The target is a GNAT family N-acetyltransferase from Thermomonosporaceae.

Target sequence: MAVPARAVPGRTSARQTGRRSVREFVPADFVVPTLVAGPRFQIRPITVHDVVKDYGAVIGSLERLRGRFGPEWGWPDTEFTFEQALIDVAWLQKEGQLRRSFSYVVTSPDDEQQYGRIHVAPSDDPGADACVVFWVRDDQAGTSLERELGDFVEEWVTTAWPFEAVRFPGRDEG

Starting minibinder sequence: LDFPEKLTGEDLVKLLEAYYENPDDVDEIDEKISKNPYELIKNQKKFSPEEQDAFKKLVLILNYHADQ

Co-folded model of the target and the binder:
Amino acid sequence: MAVPARAVPGRTSARQTGRRSVREFVPADFVVPTLVAGPRFQIRPITVHDVVKDYGAVIGSLERLRGRFGPEWGWPDTEFTFEQALIDVAWLQKEGQLRRSFSYVVTSPDDEQQYGRIHVAPSDDPGADACVVFWVRDDQAGTSLERELGDFVEEWVTTAWPFEAVRFPGRDEG
Amino acid sequence: LDFPEKLTGEDLVKLLEAYYENPDDVDEIDEKISKNPYELIKNQKKFSPEEQDAFKKLVLILNYHADQ
């Protein structure tokens, strides 16, 4: 299951059915990570201030991201615009503030470049607590940085988040 | 607020107007828009320019209030 920038399936369904069966995605006392440093990247929550770099990353990777996420999600749009990037990022930021799903940018350690994104979201698989997806921009695809990031993300989510079962679409199959 | 569960572009314009009339309703507005956000985002290209503008403004408004 892929989790594109615009929307993550299942996030709102857990929220929408009213108060009688609503489950929190993460415990109320869980402190959501706000800065995680790796040797060649850092991970921090996405905000609207990231829109320029995020738009650049998406538009510069359009065909590959469309091939990966387009069939199920229709994202990115074939004529992806800056306004759409702003809407996407604003939505993702507010979902994190409301603890419904958590989206991060992956940056260079000096915060000057955005390499990609990570999404930590509720799973629509009843056997899993969370679904975690990441992507990197085209010039990082297939590189040792992408492989290192993927291994880091798996370790980070399984050790630093309060989940028992996590799905990693695109990596679970391999 | 008295809106159908599945929102149309016209409903987005009305929700924006409802926000301007009473900003204290913002949490209820968020709940209504967030029931089917994937469908709204996926279908927004089919909305009129006014409806698309309303959706953008609502998302930015919701972002502002969540950030406070």

All structures and effects on binding described here were computed, and none was measured experimentally.

## Round 1: D30H/Y38F

The binder substitutions D30H/Y38F were predicted to diminish binding greatly. In the starting design, D30 formed salt bridges with target K94 and R100, while Y38 rested on target W73 and hydrogen-bonded to the backbone of E72 and W73. Histidine removed the negative charge and phenylalanine the hydroxyl. Either loss could have mattered, but the variant yielded no reliable complex to inspect.

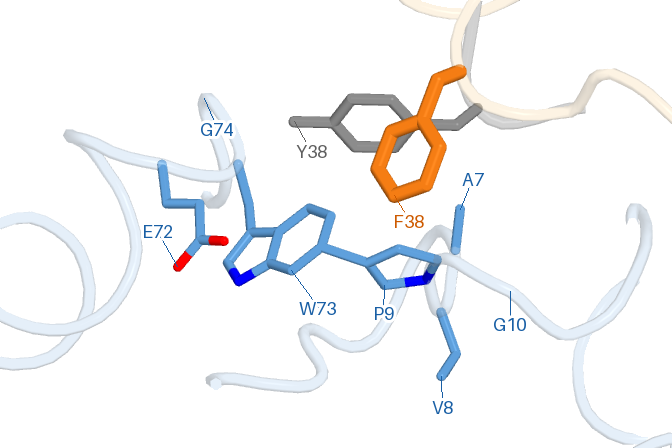
Y38F overlaid on the earlier pose near target E72, W73 and G74, with the old side chain gray, the new one orange and target residues blue. Only one of the repeated predictions is pictured each time, with dashes for its possible hydrogen bonds; the text counts only contacts that most of the models share.

## Round 2: E31V/A66Y

Also made in the starting design, E31V/A66Y sharply diminished predicted binding. Binder E31 had no consistent partner, whereas A66 lay against target K94 and L98. A tyrosine ring may have been too large for that space, although the variant could not be placed with confidence and neither substitution was tested alone.

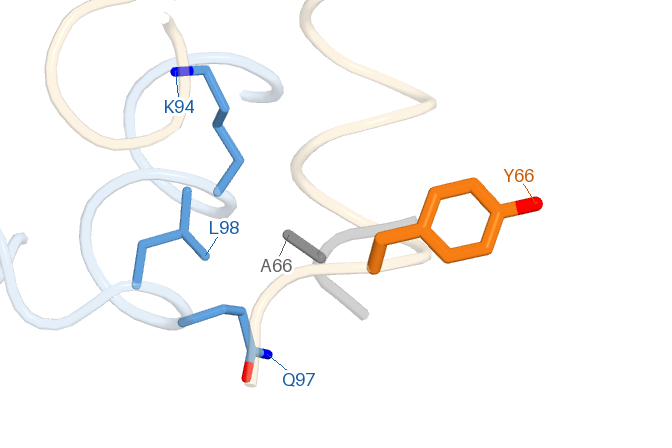
A66Y superimposed on the earlier pose, beside target K94, Q97 and L98.

## Round 3: I41R

I41R was predicted to boost binding greatly, and the variant became the running best. The isoleucine, in binder helix 3, had only grazed target Q84. Arginine formed a salt bridge with target D88, hydrogen-bonded to the backbone of M1 and G74, and lay against M1. Elsewhere, binder L60 gained contact with target I87, and binder K45 stopped packing against target D77. The longer side chain probably helped by spanning a gap that isoleucine could not.

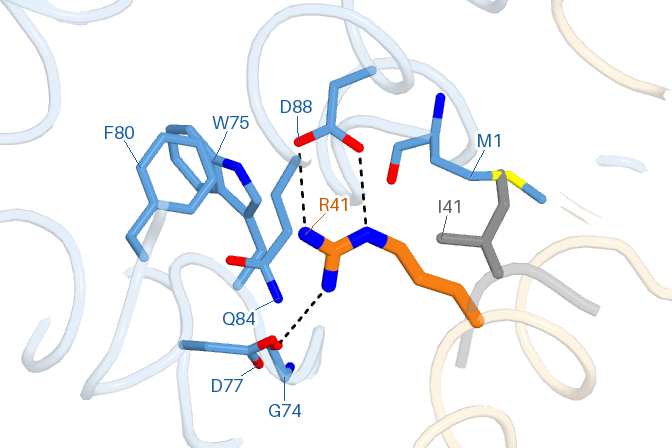
I41R among target M1, G74, W75, Q84 and D88.

## Round 4: Y38K

Predicted binding was essentially unchanged by Y38K, which was not retained. Binder Y38 had touched target W73 and hydrogen-bonded to the E72 backbone. Lysine contacted both residues and formed a salt bridge with E72 as the binder shifted position. One polar interaction seemingly replaced another without net benefit.

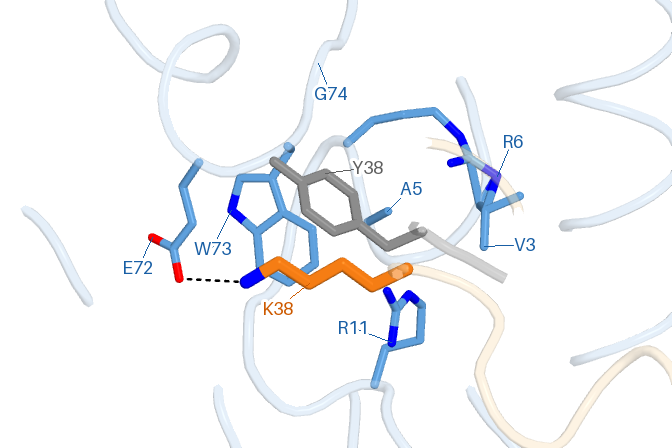
Y38K near target R6, E72 and W73.

## Round 5: Y38S

Y38S likewise made no appreciable difference to predicted binding, leaving the I41R variant as the running best. The small serine lost the tyrosine's contacts with target E72 and W73 and found no lasting replacement. This suggested that the ring at binder position 38 contributed little in this background.

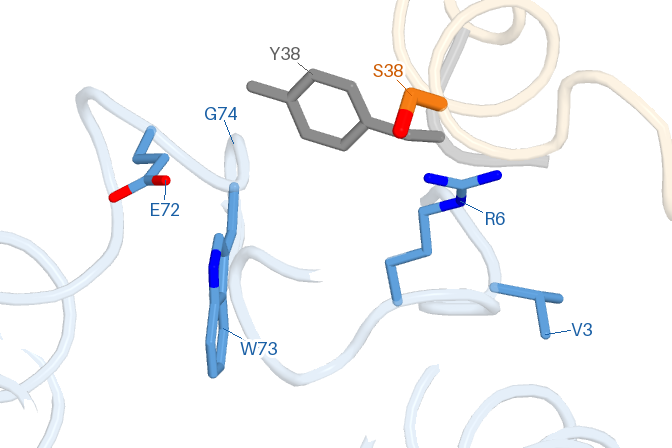
Y38S with target R6, E72, W73 and G74.

## Round 6: I33K/F55W

The pair I33K/F55W was predicted to diminish binding severely. Binder I33 had leaned on target W91, and binder F55 on target M1. No dependable bound arrangement emerged for the variant. Placing a charge against W91 may have been costly, as may enlarging the ring at position 55, but the two effects could not be separated.

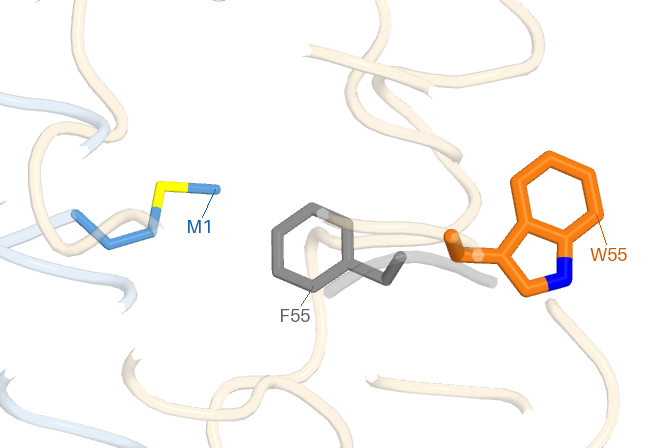
F55W overlaid on the earlier pose, next to target M1.

## Round 7: Q44Y

A large predicted boost in binding followed Q44Y, which was carried forward with I41R. Binder Q44 had no persistent contact in the running best, whereas tyrosine settled against target Q84 and I87. Binder R41, K42 and F55 also gained packing with target Q84, W73 and I87, respectively, while binder L60 lost its contact with I87. The broad aromatic ring plausibly covered this face of the target helix better than a flexible amide.

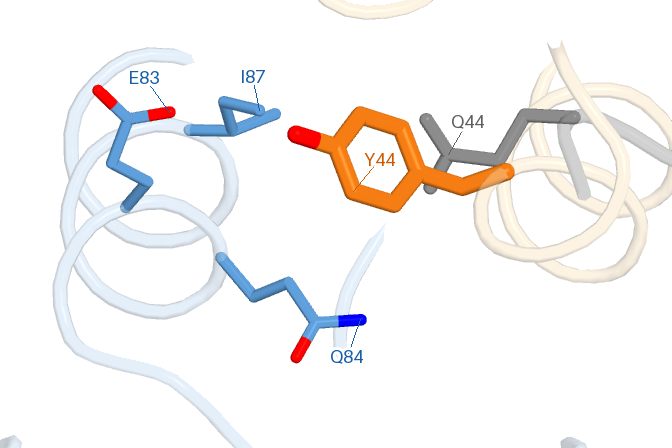
Q44Y beside target E83, Q84 and I87.

## Round 8: N63T

N63T was predicted to diminish binding greatly relative to I41R/Q44Y. The asparagine, in binder helix 4, hydrogen-bonded to target Q93 and the A90 backbone. Threonine kept the backbone bond and touched A90, Q93 and K94, but lost the bond to Q93. Packing of binder D30 and K42 against target K94 and W73, respectively, also disappeared. The shorter, branched side chain apparently could not satisfy both polar partners.

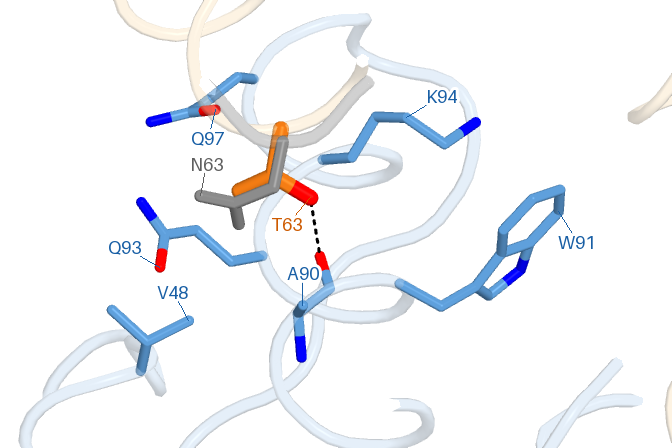
N63T among target A90, Q93 and K94.

## Round 9: S34N

With S34N, predicted binding diminished steeply. Both side chains touched target W91, but only serine hydrogen-bonded to target R100. Binder D30 and K42 lost the same packing as in the previous round, although binder Y38 gained a bond to the target W73 backbone. A small hydroxyl probably fitted beside W91 and R100 better than the larger amide.

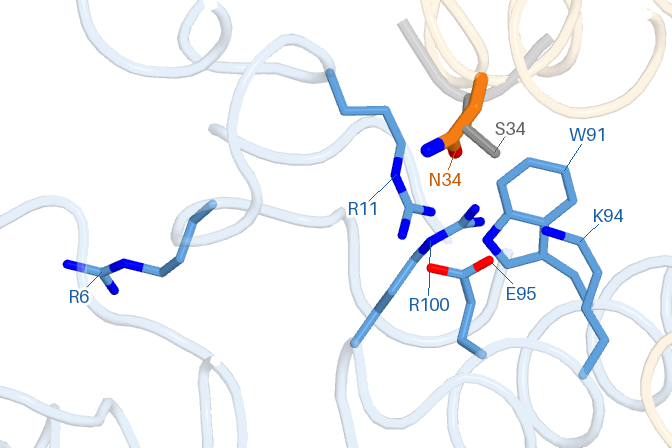
S34N near target W91, K94 and R100.

## Round 10: Y38I/D67Q

Together, Y38I/D67Q were predicted to boost binding, and both entered the running best. In the I41R/Q44Y model, binder Y38 touched target M1, R6, A7, V8 and W73 and hydrogen-bonded to the R6 and A7 backbone; isoleucine kept only the packing with R6. Binder D67 had hydrogen-bonded to target Q97, whereas glutamine merely brushed Q93 and Q97. Although binder K45 gained contact with target E79, these mostly reduced contacts did not explain the gain, and neither substitution could be credited alone.

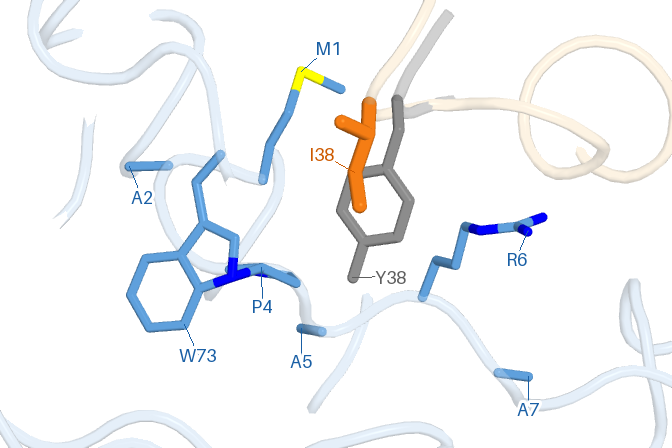
Y38I with target M1, R6, A7 and W73.

## Round 11: K35H

K35H greatly diminished predicted binding compared with the new running best. Neither side chain engaged the target consistently, yet the binder moved. Its Y44 lost contact with target Q84 and I87, and its K45 stopped packing against target D77, while new contacts included a hydrogen bond from binder S34 to target K94. The penalty may have reflected this rearrangement, whose cause was unclear.

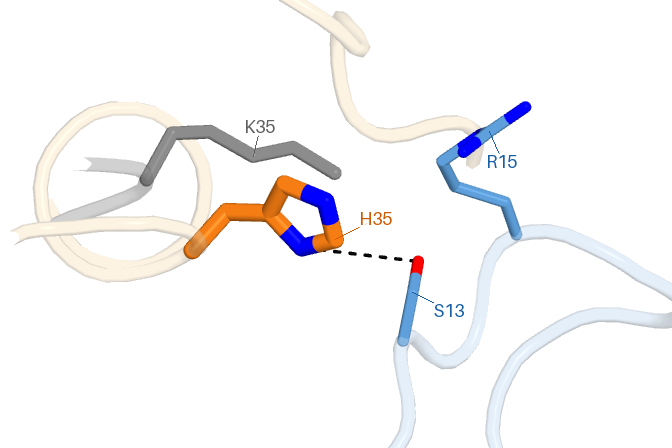
K35H near target S13 and R15.

## Round 12: R41M

R41M left predicted binding about level, so arginine was kept. By this stage, binder R41 lay against target M1 and W75 without its earlier salt bridge to D88. Methionine contacted target I87 instead. Taken with round 3, this suggested that a long, flexible side chain mattered more here than a positive charge.

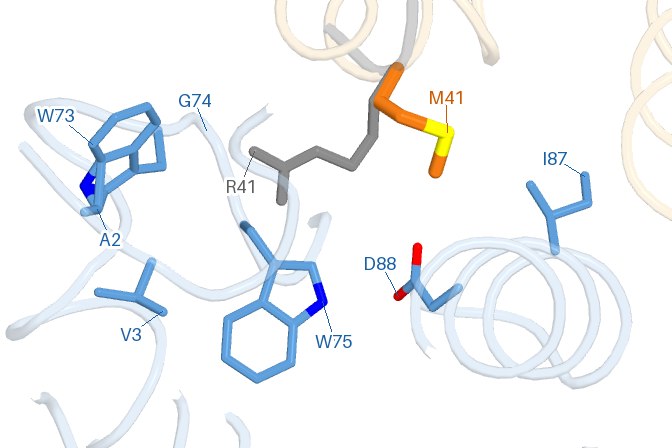
R41M among target W75, I87 and D88.

## Round 13: F55Y

F55Y was predicted to be roughly neutral for binding and was not adopted. Binder F55 touched target M1 and I87; tyrosine retained only I87, while binder R41 regained a hydrogen bond to the target G74 backbone. Either ring seemed able to cover I87, with no evident advantage from the hydroxyl.

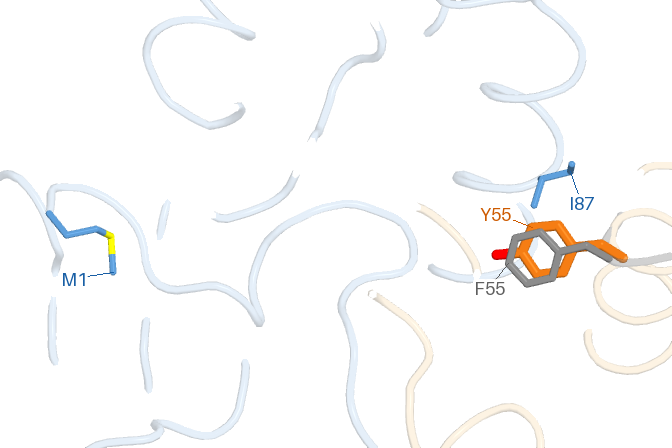
F55Y beside target M1 and I87.

## Round 14: D30F

Binding was predicted to diminish drastically with D30F, and no reliable complex was obtained. Binder D30 had paired with target K94 and R100, despite lying close to the like-charged E95. Phenylalanine could form neither salt bridge. This single substitution pointed to a need for the carboxylate, consistent with the D30H-containing variant of round 1.

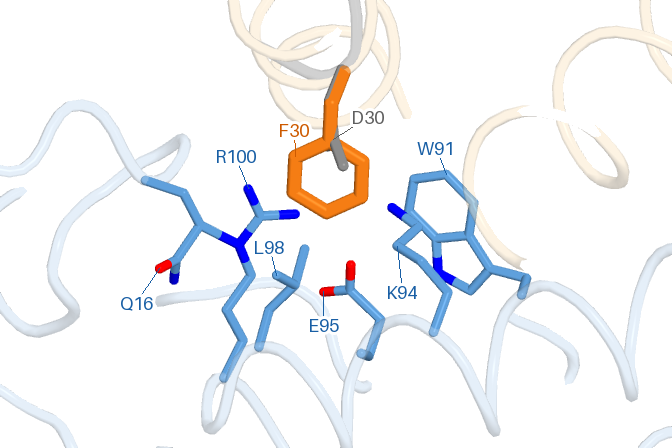
D30F superimposed on the earlier pose, near target K94, E95 and R100.

## Round 15: N36T/I38M

The combination N36T/I38M diminished predicted binding. Binder position 36, in a loop, had no stable target contact with either side chain. At position 38, methionine touched target W73 in place of R6. Binder K42 lost its packing with target W73 and G74, as did binder K45 with target E79. Methionine may have competed with K42, although an effect of threonine on the loop could not be excluded.

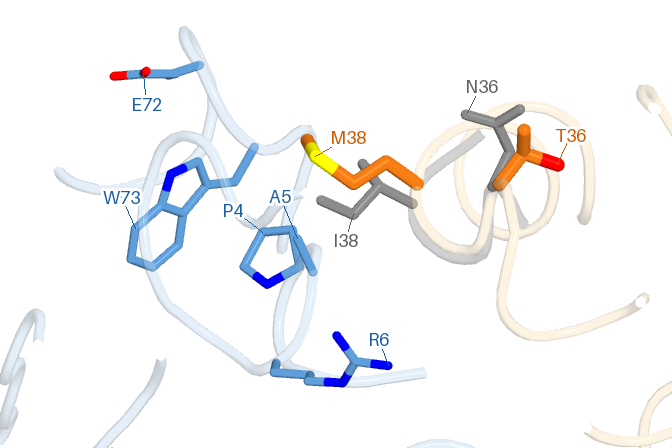
N36T/I38M with target R6, E72 and W73.

## Round 16: K42Q/L62F

K42Q/L62F was predicted to diminish binding by a wide margin. Binder K42 had hydrogen-bonded to the target E72 backbone and lain along W73 and G74, and glutamine maintained none of this. Binder F62, like the leucine before it, touched target K94. The binder also shifted, separating its P37 from target W91 and its Y44 from target Q84 and I87. Either the lost lysine or the bulkier ring could have caused the displacement.

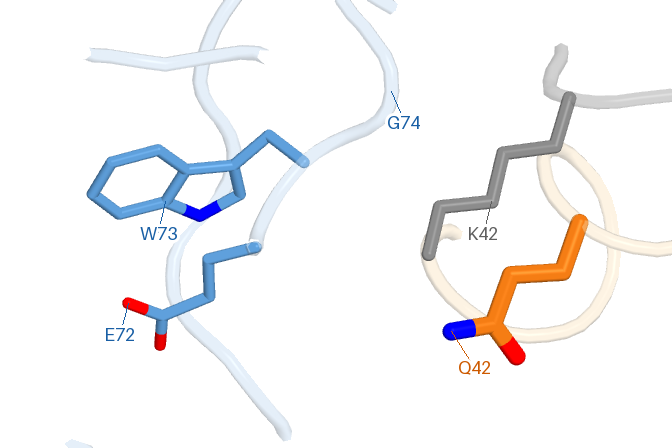
K42Q beside target E72, W73 and G74.

## Round 17: A66S

Little changed in predicted binding with A66S, and alanine was retained. Serine preserved the contacts with target K94 and L98 and added Q97, while binder K45 lost its hold on target E79. Position 66 thus appeared to accept a small polar group, compatible with the possible size limit raised in round 2.

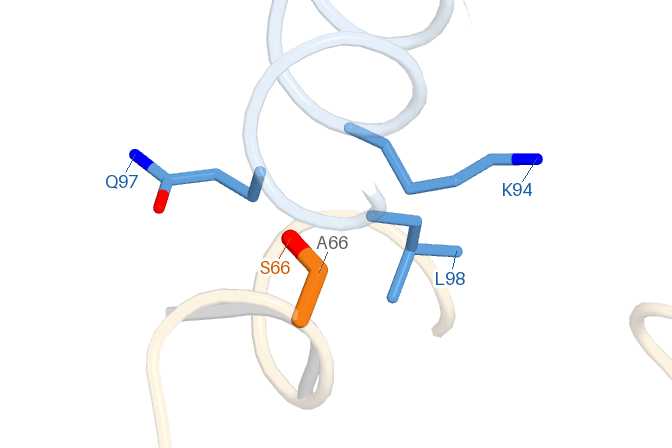
A66S against target K94, Q97 and L98.

## Round 18: K45R

K45R was predicted neither to boost nor to diminish binding appreciably, and the running best stood. Binder K45 touched target D77 and E79 and hydrogen-bonded to the E79 backbone, whereas arginine kept only the D77 contact. The E79 interactions appeared dispensable, at least while a positive charge remained near this acidic loop.

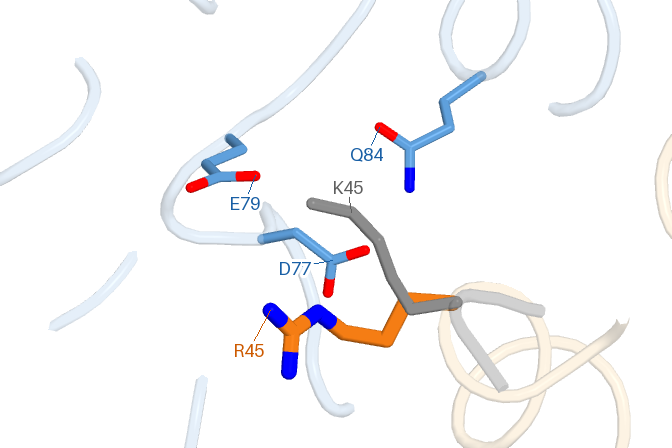
K45R near target D77, E79 and Q84.

## Overall best and target preferences

The best design carried Y38I/I41R/Q44Y/D67Q. It had a confidently modelled interface and was predicted to bind far better than the starting design.

Final minibinder sequence: LDFPEKLTGEDLVKLLEAYYENPDDVDEIDEKISKNPIELRKNYKKFSPEEQDAFKKLVLILNYHAQQ

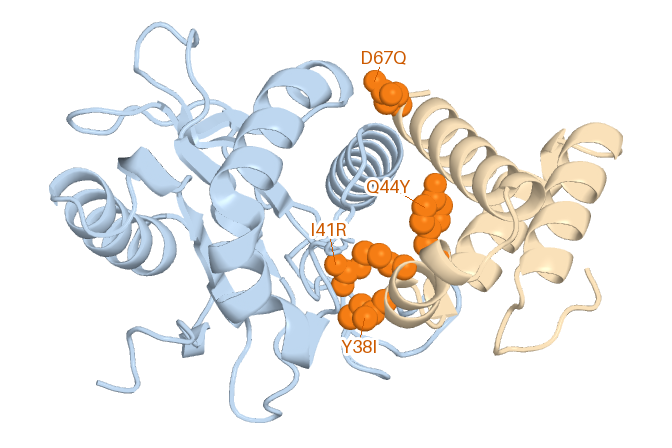
The whole final complex, with the target pale blue, the binder pale orange and the side chains of Y38I/I41R/Q44Y/D67Q as orange spheres.

The predictions favored a binder that covered the target's hydrophobic patch of L86, I87, A90 and W91. Binder I33, P37, Y44, F55, V59 and L60 supplied that cover, with the clearest evidence for an aromatic ring at position 44. A long side chain, arginine or methionine, suited position 41, and phenylalanine or tyrosine suited position 55.

Around this patch, the predictions favored closely matched polar groups on the binder: an aspartate at 30 facing target K94 and R100, a serine at 34 for R100, and an asparagine at 63 bridging the A90 backbone and Q93. Binder K42 met the target's E72 to G74 segment and binder K56 paired with target E83, though neither lysine was tested alone. Position 38 tolerated varied side chains, 45 either lysine or arginine, and 66 alanine or serine.

The predictions argued against removing the charge at binder position 30, enlarging S34, shortening N63 or placing histidine at 35. On the weaker evidence of paired substitutions, they also disfavored a charge at 33, loss of lysine at 42, N36T together with I38M, and added bulk at 55, 62 or 66.